Interviewer: How does a nanobody grip a largely helical surface where acidic side chains lie among hydrophobic ones? That is the problem posed by this site on GrdX, a protein from Lactobacillales.

The target sequence is MQIISNNPMVKEQITQQPVIFIDGSYGDVLIEVKRLIVDDHHVLLSHPLSGSIKPNETFYKSILITTTQQSQIDMESLDLIDQALNTYEKFNRNFKTPNWPERVLEDFATIDLDLLESTLQRIRFSPEISVD

The starting nanobody is QVQLVESGGGLVRTGGSLRLSCAASGSLSSLNVRKWYRQAPGLQREWIATISSFAKTRYASSVEGRFTGSRENEETVYLYLNNLEPEDTAVYYCEVFNFDTIEYYWGQGTQVTVSS

Designer: It has to cover the greasy patches while giving nearby charges polar partners. Every structure here is computed, and each effect reflects a prediction of interface quality, not a measurement. Numbering runs sequentially along each chain, with no antibody scheme.

Interviewer: Take the binder changes T50F, A55Y and R58K together.

Designer: T50 has no stable contact, A55's backbone hydrogen-bonds to target D114, and R58 hydrogen-bonds to target T110. The predicted effect is negative. F50 reaches T110 and Y55 meets target S118 and Q121, but both hydrogen bonds go, which may outweigh the added packing. No single change can be blamed.

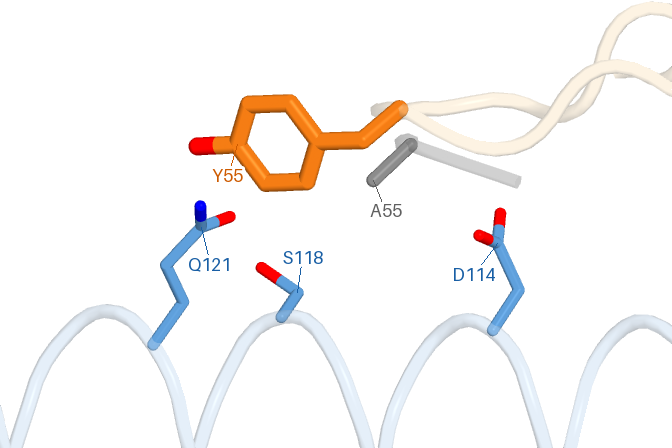
Binder A55Y near target D114, S118 and Q121, with the old side chain gray, the new one orange and target residues blue. Each close-up shows one of several predicted models, with close polar atoms joined by dashes; the discussion ignores those that don't recur across predictions.

Interviewer: What about L31I, K56H and F97Y?

Designer: L31 grazes target I111, K56 forms a salt bridge with target E117, and F97 rests against target D107 and F108. The predicted effect is strongly negative. No reliable binding arrangement emerges, so the cause stays open.

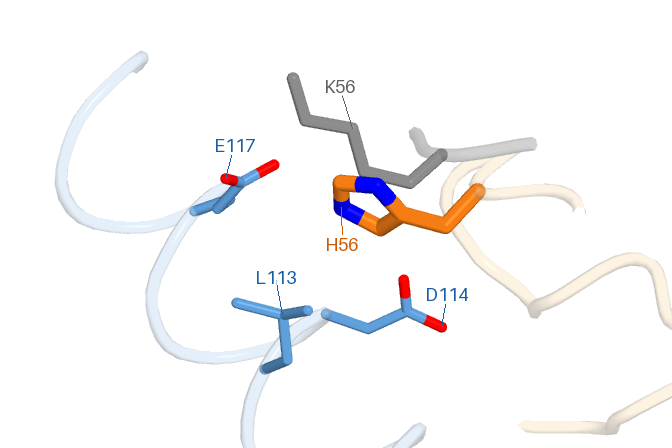
Binder K56H with target L113, D114 and E117.

Interviewer: And S53D alone?

Designer: Binder S53, in CDR2, hydrogen-bonds to target D114 through its backbone. Here the predicted effect is positive, and this becomes the parent sequence. The bond persists and binder F97 gains contact with target I111. Yet D53 puts negative charge near D114, so its own contacts don't explain the gain.

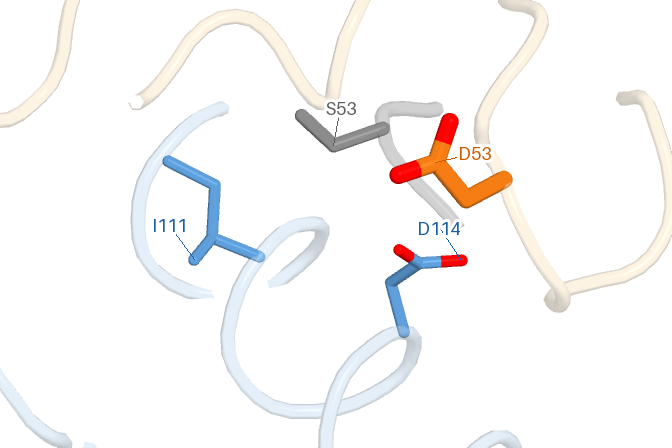
Binder S53D with target I111 and D114.

Interviewer: What does F54G do?

Designer: Binder F54 lies across target D114, E117, S118 and Q121, with a backbone bond to D114. The trial has a negative predicted effect. Glycine keeps the bond but loses the packing, suggesting that the ring's coverage of the helix matters.

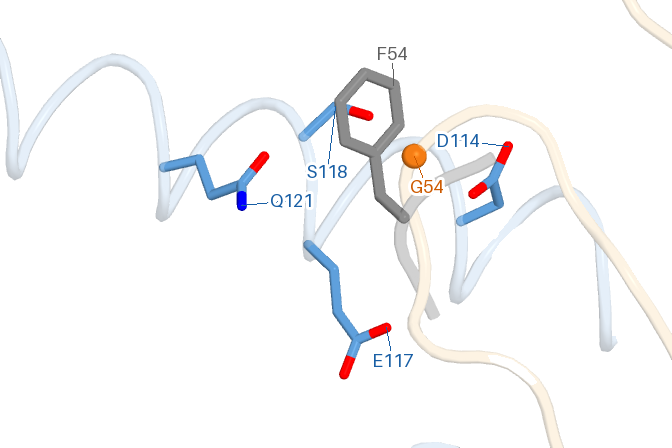
Binder F54G with target D114, E117, S118 and Q121.

Interviewer: How about R58Q, F97Y and D100N?

Designer: R58 touches target M9 and bonds to T110, F97 contacts target D107, F108 and I111, and D100 hydrogen-bonds to target S52. Their predicted effect is strongly negative, with no dependable placement of the nanobody. F97Y appears in both such trials, so its hydroxyl may suit this largely hydrophobic patch poorly, but it is never tested alone.

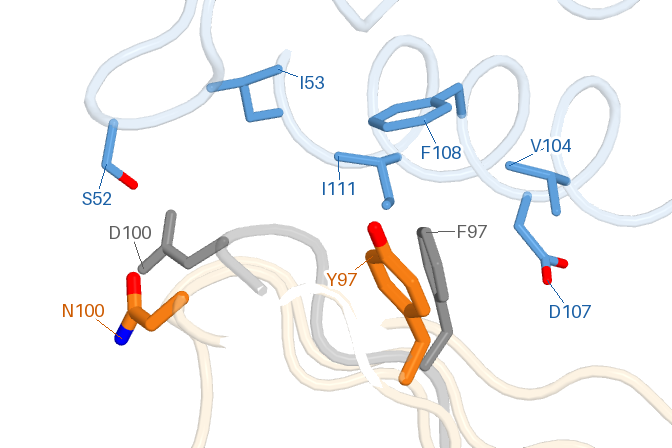
Binder F97Y and D100N, overlaid on the earlier design's pose, with target S52, I53, V104, D107, F108 and I111.

Interviewer: And S52V, at the binder's own position 52?

Designer: That serine sits against target D114. The predicted effect comes out positive, so valine enters the parent sequence. It keeps the contact, while neighboring A55 gains one with target E117. A small branched side chain may fill the space more snugly.

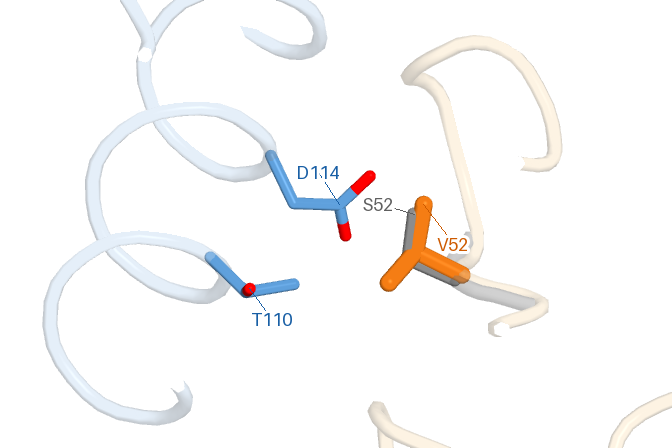
Binder S52V with target T110 and D114.

Interviewer: What happens with T57S?

Designer: Binder T57 makes no lasting target contact. The predicted effect is neutral, and the parent sequence stays. Serine makes none either, which probably explains it.

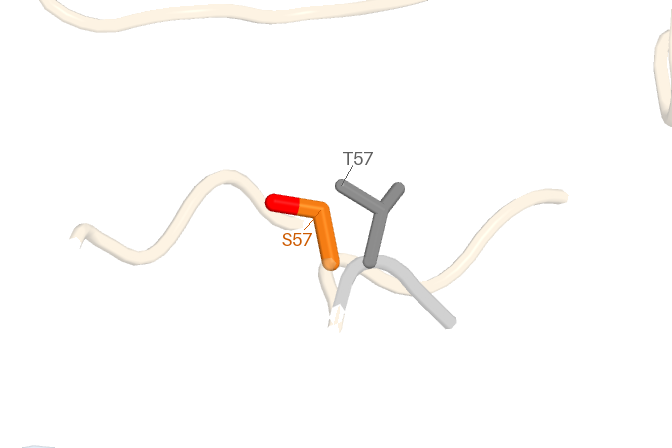
Binder T57S, with no target residue close enough to draw.

Interviewer: Consider D53R, E95V and N98D.

Designer: D53 bonds to target D114 through its backbone, despite their like charges. E95, in CDR3, forms a salt bridge with target R103 but sits near acidic D107. N98 has no regular partner. Together they have a positive predicted effect, and all join the parent sequence. R53 keeps the backbone bond, V95 and D98 make no stable contacts, and binder V33 and K35 now press against D107. Relieving both repulsions may outweigh losing the salt bridge, though the credit can't be divided.

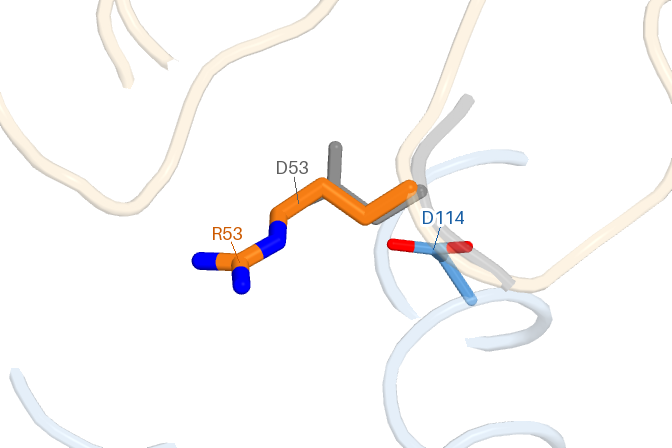
Binder D53R with target D114.

Interviewer: What of D100G?

Designer: Binder D100 hydrogen-bonds to S52 in a target loop. Against the parent sequence, the predicted effect is negligible. Glycine loses that bond, so it seems dispensable.

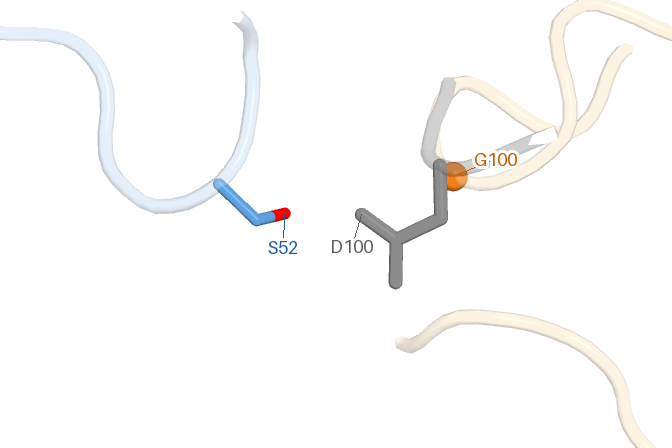
Binder D100G with target S52.

Interviewer: And Y104W?

Designer: Binder Y104 leans on target V104 and D107 and hydrogen-bonds to the latter. The predicted effect is neutral, so tyrosine stays. Tryptophan retains only the V104 contact, hinting that aromatic packing is enough here.

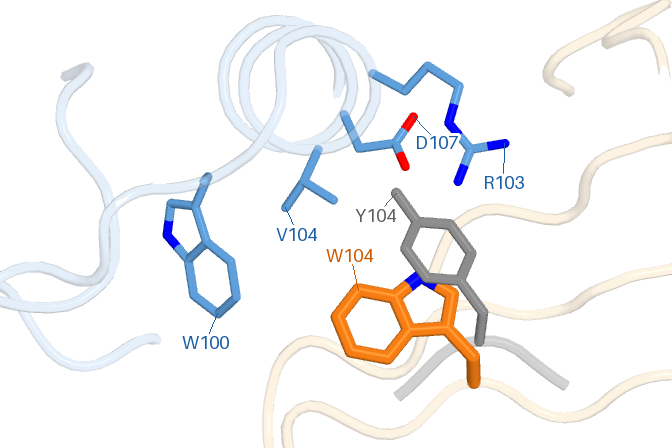
Binder Y104W with target W100, R103, V104 and D107.

Interviewer: How does F54Y fare?

Designer: F54 still covers the same stretch of helix, now with backbone bonds to both target D114 and Q121. There is essentially no predicted effect, and phenylalanine remains. Tyrosine loses the Q121 bond but preserves the packing, consistent with the ring being what counts.

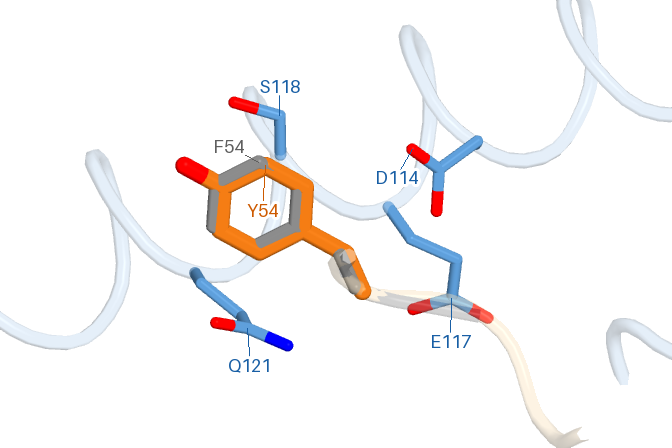
Binder F54Y with target D114, E117, S118 and Q121.

Interviewer: What about A55D?

Designer: Binder A55 nestles against target L113 and D114, its backbone bonded to D114. The predicted effect is strongly negative. Aspartate holds no stable contact, and binder R58 loses its bond to target T110. A carboxylate probably fits badly between a leucine and acidic neighbors. Tyrosine also lost the backbone bond here, so size may matter too.

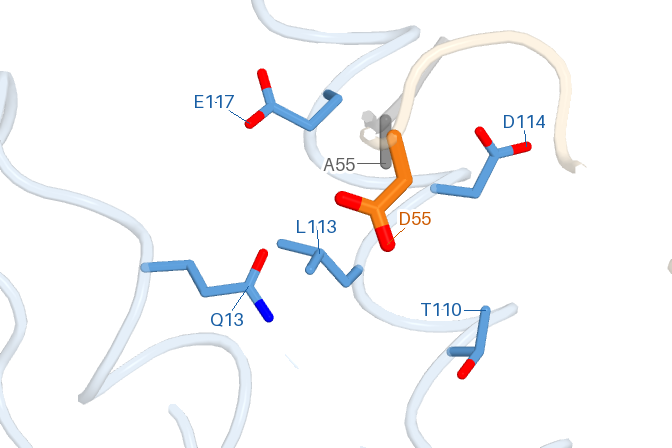
Binder A55D with target Q13, T110, L113, D114 and E117.

Interviewer: And R53K?

Designer: Binder R53 engages target D114 through its backbone. This change is neutral in predicted effect and isn't kept. Lysine makes the same bond, as serine and aspartate do, so that interaction seems indifferent to the side chain.

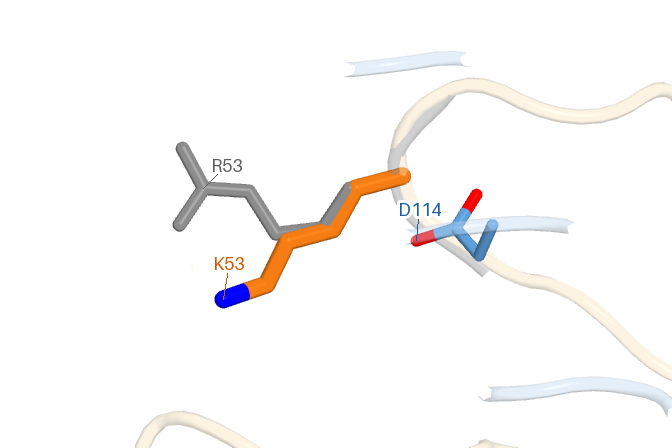
Binder R53K with target D114.

Interviewer: What does V52I do?

Designer: Binder V52 rests against target D114. A negative predicted effect follows. Isoleucine also reaches target T110, but binder A55 loses its packing against D114, and F97 and I102 lose target F108. The extra carbon may nudge the nanobody out of position.

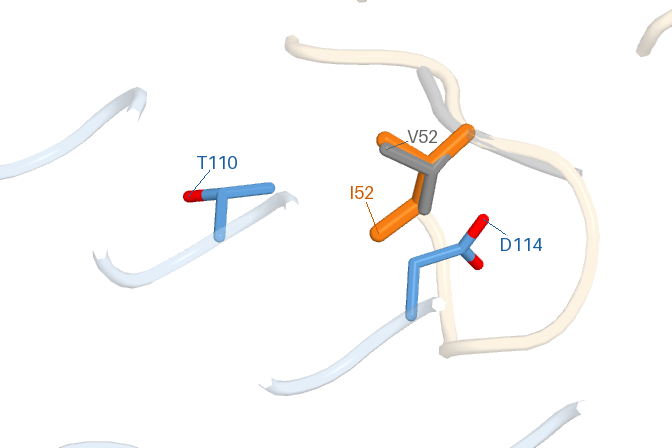
Binder V52I with target T110 and D114.

Interviewer: And D100E?

Designer: D100 still has its hydrogen bond to target S52. The predicted effect is again negligible. Glutamate only brushes target S52 and K54, further suggesting that the bond contributes little.

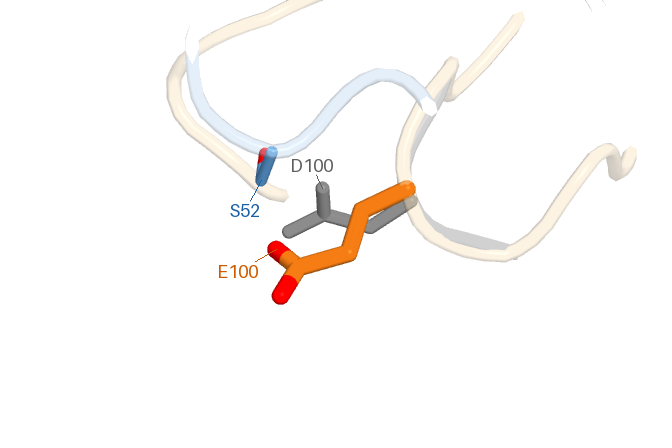
Binder D100E with target S52.

Interviewer: Which design comes out best overall?

Designer: The one carrying S52V, S53R, E95V and N98D. It is predicted to be far better than the start, with a confidently modelled interface.

Its sequence is QVQLVESGGGLVRTGGSLRLSCAASGSLSSLNVRKWYRQAPGLQREWIATIVRFAKTRYASSVEGRFTGSRENEETVYLYLNNLEPEDTAVYYCVVFDFDTIEYYWGQGTQVTVSS

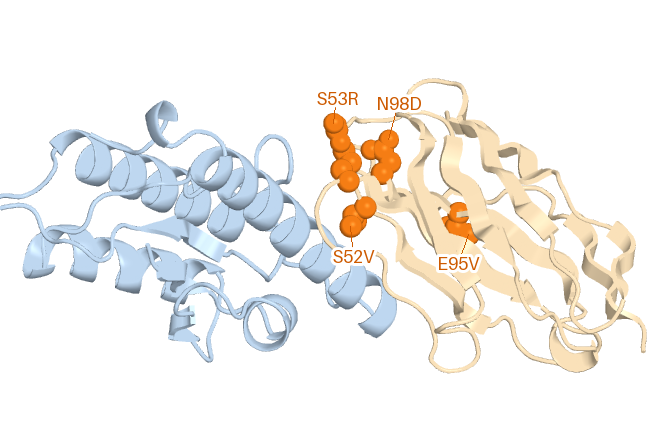
The final complex, with the target pale blue, the binder pale orange and side chains that differ from the start as orange spheres.

Interviewer: So what does this target want from a binder?

Designer: The predictions favor a CDR2 whose backbone at 53 to 55 hydrogen-bonds to target D114, with valine at 52, an aromatic ring at 54 and a small alanine at 55. Binder R58 bonds to target T110, and K35 pairs with target D107. In CDR3, F97, F99 and I102 cover the hydrophobic patch around target F108, while an aromatic at 104 meets target V104. Binder positions 53, 57 and 100 appear tolerant, and dropping the acid at 95 may help. The predictions disfavor glycine at 54, isoleucine at 52, aspartate at 55 and, less certainly, tyrosine at 55 or 97.